User: The target is an acyl carrier protein from Actinomycetota.

Target sequence: MSQVDRNVVVDVVRNQLADILEIDPSSINEGHSFADDLGADSIALIELVDCLEQEFSQTLPDFQFDDDDLVNLRTVADAVDYIVRAHG

Starting minibinder: SPLERAVQALLDRIGRLIADLRKKAREPGDIRTLEALAAEYRGVKDSGGLSLEQKEARLGDILQRLRRAIATVEAHKRARAAQ

All structures and outcomes here are computed predictions, and none rests on a binding measurement.

What does Ala9Tyr do in the binder's first helix?

Model: Ala9Tyr is predicted to impair binding. The small alanine rests against target Val71, whereas the tyrosine variant cannot be placed on the target with confidence. The ring may be too bulky for this spot, though there are no reliable new contacts to confirm that. The starting design remains the template.

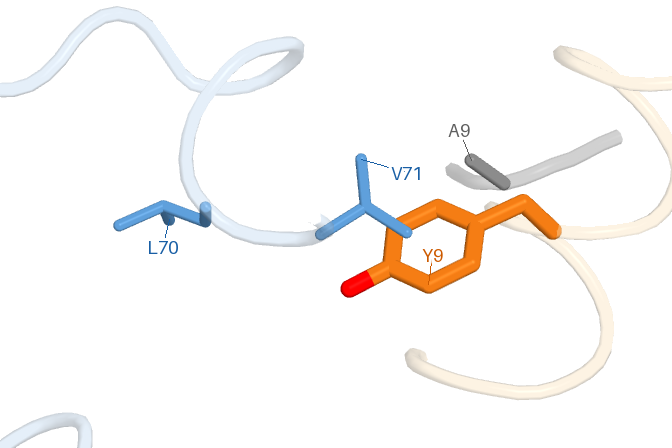
Ala9Tyr near target Leu70 and Val71, with the old side chain in gray, the new one in orange and target residues in blue. Dashes in these pictures mark polar contacts in a single prediction; the description keeps to bonds found in a majority of the models.

User: What about Gly60Asn, in the third helix?

Model: This variant is a poorer predicted binder. Glycine only grazes target Asp67, and asparagine finds no lasting partner. Elsewhere, binder Ala9 and Arg13 lose hold of target Val71, and Arg13 shifts to target Leu70. These contacts do not clearly explain the decline. Glycine stays.

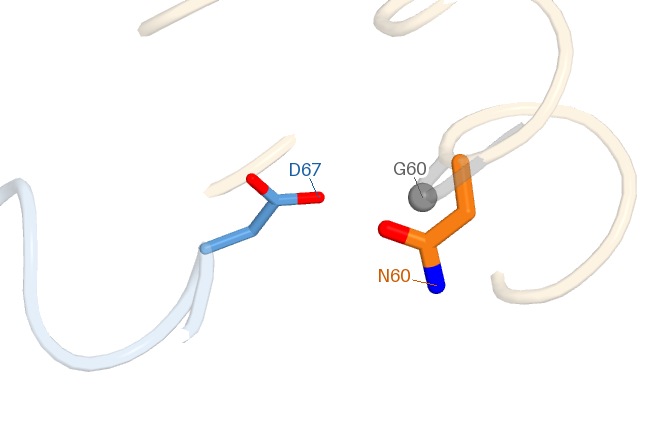
Gly60Asn beside target Asp67.

User: And Ile70Trp, further along that helix?

Model: Ile70Trp is predicted to be strongly deleterious. The binder's isoleucine nestles against target Ile43 and Ile46, and with tryptophan no convincing bound arrangement emerges. Both side chains are hydrophobic, so the likely difficulty is fitting a broad, rigid indole between the helices. The template is unchanged.

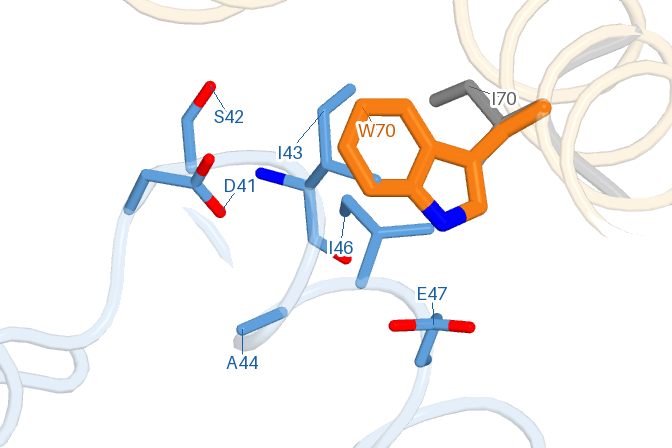
Ile70Trp, overlaid on the template's pose, near target Ile43, Ile46 and Glu47.

User: How does Glu74Met fare, one turn further on?

Model: It is a much better predicted binder. The binder's glutamate lies against target Glu47, putting two negative charges together. Methionine still touches Glu47 and also reaches target Ile43, while binder Arg78 gains a salt bridge to Glu47. Less repulsion and more hydrophobic contact probably explain the gain, which comes even as binder Ala9 and Arg13 leave target Val71 and Arg13 moves to target Leu70. This variant becomes the template.

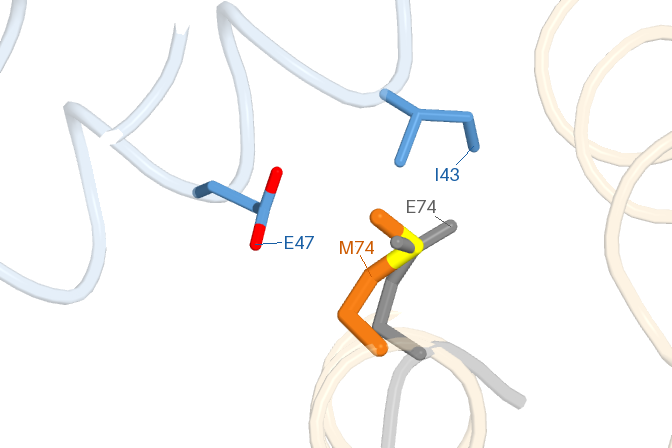
Glu74Met with target Ile43 and Glu47.

User: What happens with Arg13Gln and Leu17Phe together in the first helix?

Model: The pair is predicted to impair binding. Binder Arg13 leans on target Leu70 and hydrogen-bonds to its backbone, while the shorter glutamine only brushes target Asp67 and Leu70. Phenylalanine meets target Ser42 and Ile46 just as leucine does, and binder Asp20 gains contact with target Asp41. The looser grip at position 13 is a plausible cause, but the two effects cannot be separated. Neither replacement is kept.

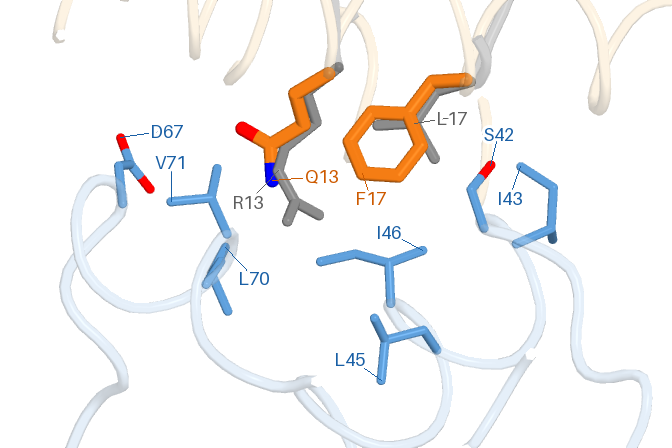
Arg13Gln and Leu17Phe among target residues including Ser42, Ile46, Asp67 and Leu70.

User: What does Ala57Glu do in the third helix?

Model: It is predicted to be neutral. Neither side chain makes a sustained contact with the target, so the added charge presumably sits too far away to matter. The template keeps alanine.

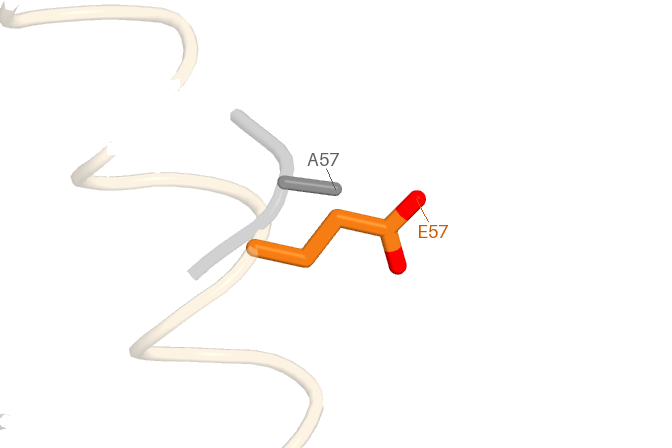
Ala57Glu, with no target residue near enough to draw.

User: And Arg67Met, in the same helix?

Model: Arg67Met is predicted to impair binding severely. The binder's arginine lies along target Ile46 and forms salt bridges with target Asp50, Glu53 and Asp67. Methionine preserves only the Ile46 contact. Binder Arg13, Leu63 and Ile70 also lose packing contacts, although binder Asp20 picks up target Asp41. A hydrophobic chain apparently cannot stand in for a positive charge in this acidic patch, and arginine stays.

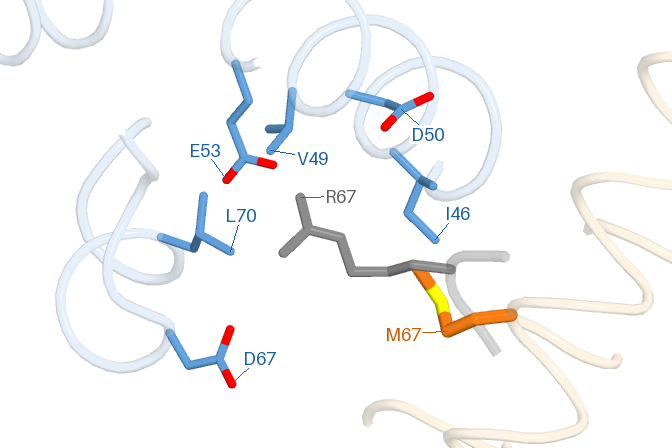
Arg67Met facing target Ile46, Asp50, Glu53 and Asp67.

User: What about Asp20Asn in the first helix?

Model: The variant is a far poorer predicted binder. Binder Asp20 sits near the like-charged target Asp41, but it also hydrogen-bonds to both the backbone and side chain of target Ser42 and touches target Ile43. With asparagine, the complex has no dependable modelled structure. The amide swaps an acceptor oxygen for a donor group, which may spoil hydrogen bonds worth more than any relief from repulsion. Aspartate is retained.

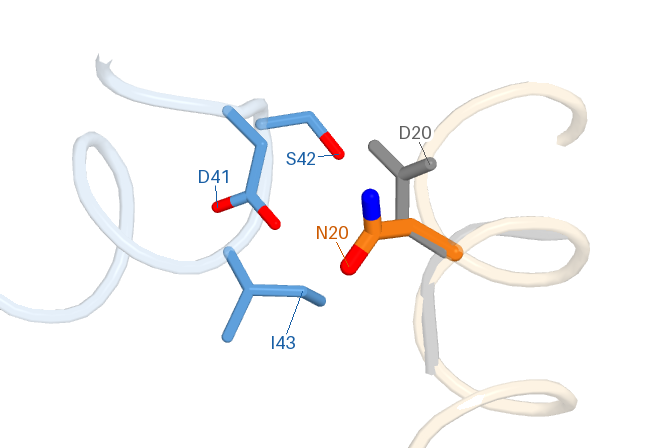
Asp20Asn, overlaid on the template's pose, with target Asp41, Ser42 and Ile43.

User: How about Lys24Met, a turn along?

Model: This replacement is predicted to be neutral. The lysine's salt bridge to target Asp41 disappears, but methionine maintains the contact with target Ile43. Binder Ala9 and Arg13 return to target Val71, with Arg13 leaving target Leu70. The salt bridge seems dispensable, or these shifts offset its loss. The template keeps lysine.

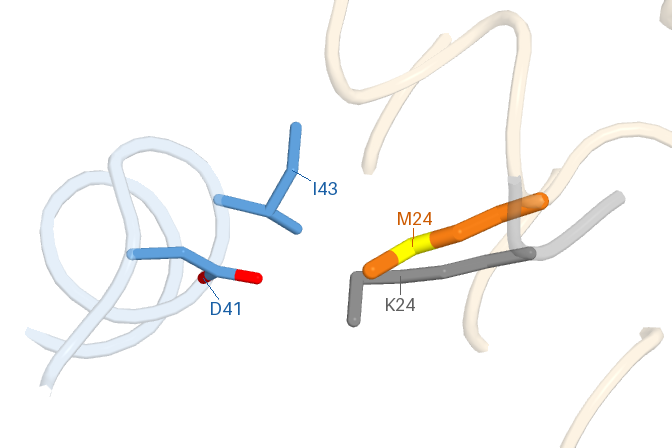
Lys24Met beside target Asp41 and Ile43.

User: What does Arg67Thr do?

Model: It is predicted to be strongly deleterious. Threonine scarcely reaches target Ile46 and forms none of arginine's salt bridges to target Asp50, Glu53 and Asp67. Binder Leu63 also parts from target Asp67, while binder Asp20 gains contact with target Asp41. Threonine appears to lack both the length and the charge this site favors, so it is not adopted.

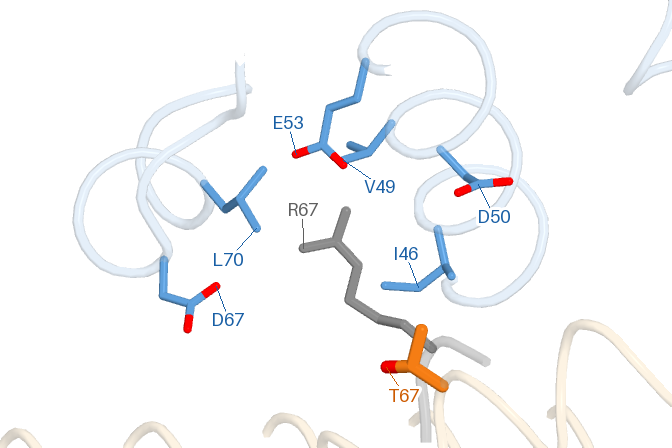
Arg67Thr with target Ile46, Asp50, Glu53 and Asp67.

User: And Ala6Lys with Asp20Met, both in the first helix?

Model: Together they give a poorer predicted binder. Binder Ala6 skims target Asp68, and lysine there has no stable partner. The binder docks differently, with Met20 against target Ile46, Glu47 and Asp50 in place of aspartate's hydrogen bonds to target Ser42. Losing that anchor may allow the rearrangement, though neither replacement is tested alone. The template stands.

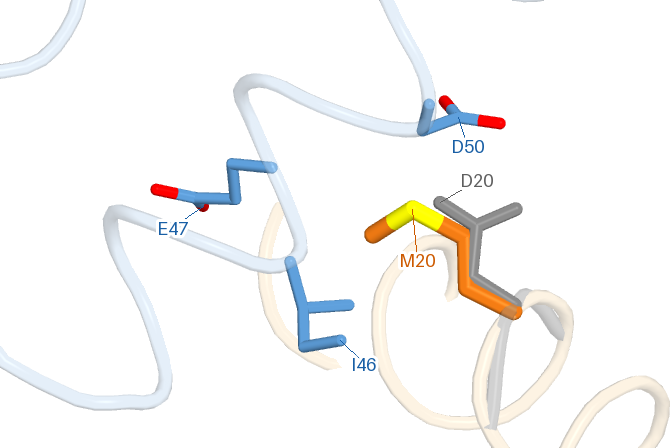
Asp20Met near target Ile46, Glu47 and Asp50, with the old binder overlaid on the new pose.

User: How does Arg67His compare with the template?

Model: Arg67His is predicted to impair binding. Histidine keeps the contact with target Ile46 and hydrogen-bonds to target Asp50, but arginine's salt bridges are gone. Target Asp67 loses binder Leu63 and pairs with binder Arg13. The remaining polar link to the acidic patch may be why the penalty is smaller than with methionine or threonine. Arginine stays.

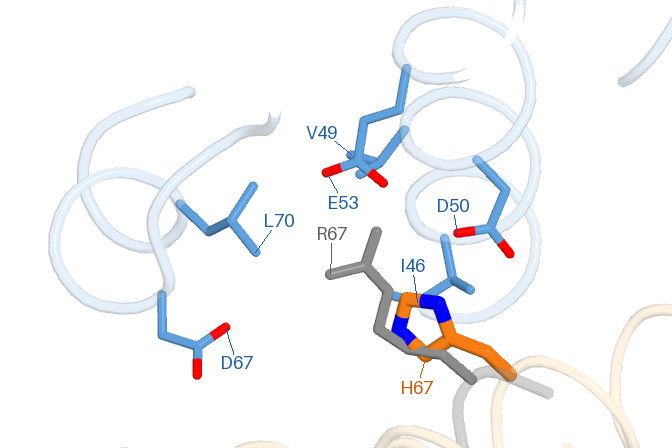
Arg67His near target Ile46, Asp50, Glu53 and Asp67.

User: What about Arg16Gln with Asp20Gly in the first helix?

Model: This variant is a much poorer predicted binder. In the template, binder Arg16 touches target Ser42 and binder Asp20 hydrogen-bonds to it; after the replacements, the binder's placement is uncertain. Glycine removes the hydrogen-bonding side chain and may loosen the helix. That fits the other position 20 variants, but Arg16Gln could contribute too. Neither is carried forward.

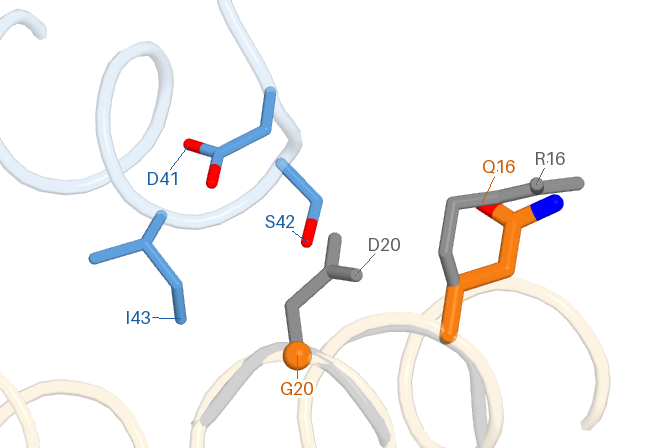
Arg16Gln and Asp20Gly, overlaid on the template's pose, with target Asp41, Ser42 and Ile43.

User: And Leu17Lys with Leu21Glu, on the same helix?

Model: The combination is predicted to be highly deleterious. Binder Leu17 covers target Ser42 and Ile46, and binder Leu21 covers target Ile43. The charged pair yields no trustworthy docking, probably because burying charges against isoleucines costs them their water without supplying a partner. Their individual shares are unknown, and both leucines stay.

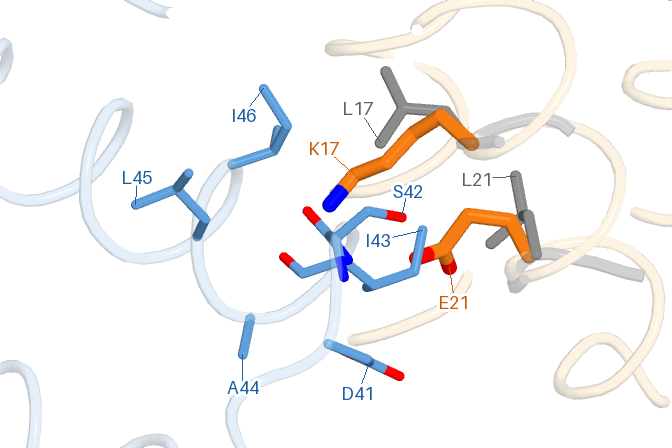
Leu17Lys and Leu21Glu, overlaid on the template's pose, near target Ser42, Ile43 and Ile46.

User: What does Met74Arg do?

Model: It is predicted to impair binding. Arginine forms salt bridges with target Asp19 and Glu47 but gives up methionine's contact with target Ile43. Binder Arg78 also reaches target Asp19 and binder Ile70 meets target Glu47, while binder Arg13, Leu63 and Arg67 lose packing contacts. The new charge pairs seem not to repay the lost packing, so methionine remains.

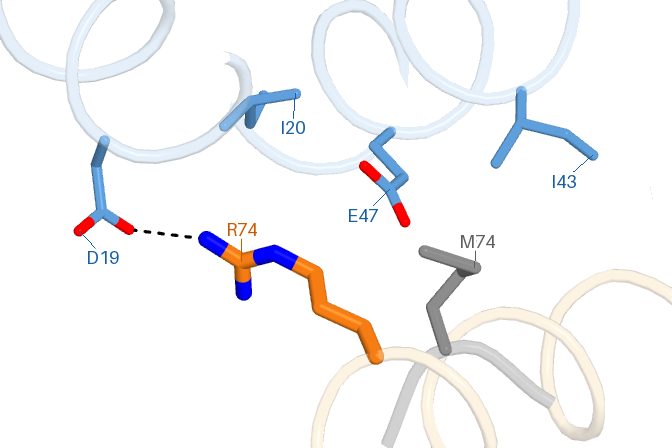
Met74Arg with target Asp19, Ile20, Ile43 and Glu47.

User: How about Glu56His in the third helix?

Model: Glu56His is predicted to improve binding greatly. The binder's glutamate sits near target Asp68, another negative charge, whereas histidine rests against that aspartate and hydrogen-bonds to it. Binder Ala9 and Leu10 gain contact with target Val71, and binder Arg13 moves from target Leu70 to the Val71 backbone. Exchanging repulsion for a hydrogen bond is the likely benefit. His56 joins Met74 in the template.

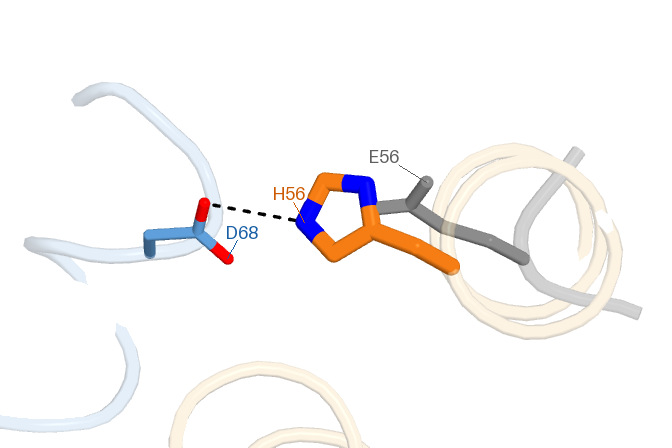
Glu56His beside target Asp68.

User: What happens with Arg13Phe and Ile70Val together?

Model: The pair is predicted to be beneficial. Binder Arg13 touches target Val71 and hydrogen-bonds to its backbone; phenylalanine forgoes that bond and spreads across target Ser42, Leu45, Ile46, Leu70 and Val71. At binder position 70, valine keeps target Ile46 but loses target Ile43. Binder Ala9 and Leu10 leave target Val71, and target Asp41 loses its salt bridge to binder Lys24 while gaining contact with binder Asp20. The ring's broad hydrophobic contact may drive the gain, but no variant isolates it. Both replacements enter the template.

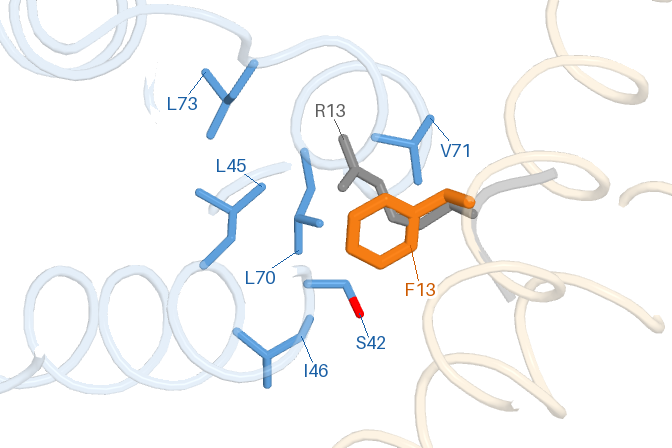
Arg13Phe among target Ser42, Leu45, Ile46, Leu70, Val71 and Leu73.

User: Which design comes out best overall?

Model: The variant carrying Arg13Phe, Glu56His, Ile70Val and Glu74Met. It is a far better predicted binder than the starting design, and its interface is modelled with confidence.

Final sequence: SPLERAVQALLDFIGRLIADLRKKAREPGDIRTLEALAAEYRGVKDSGGLSLEQKHARLGDILQRLRRAVATVMAHKRARAAQ

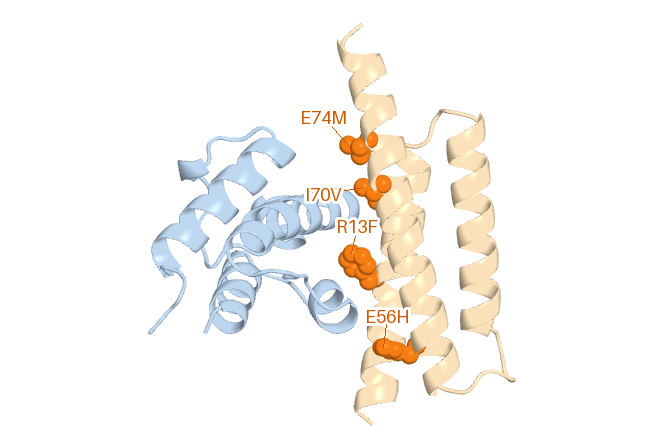
The whole final complex, with the target in pale blue, the binder in pale orange and side chains that differ from the start as orange spheres.

User: What does this target want from a binder?

Model: The predictions favor a hydrophobic center flanked by well-placed polar groups. Binder Leu17, Leu21, Val70 and Met74 cover target Ile43 and Ile46, and Phe13 extends that cover to target Leu45, Leu70 and Val71. Phe13 and Val70 are supported only as a pair. At position 74, methionine is preferred to either glutamate or arginine.

Around this center, the predictions favor aspartate at binder position 20 to hydrogen-bond with target Ser42, arginine at 67 to reach target Asp50 and Glu53, and histidine at 56 to engage target Asp68. Binder Leu63 and Gln64 meet target Asp67, and binder Arg78 pairs with target Glu47, though no variant tests those three positions.

The predictions disfavor glutamate at binder positions 56 and 74, large aromatic rings at 9 and 70, and a charged pair at 17 and 21. Charge alone is an incomplete guide on this acidic surface: the salt bridge from binder Lys24 appears expendable, while binder Asp20 is favored despite its acidic neighbor, probably for the hydrogen bonds it makes.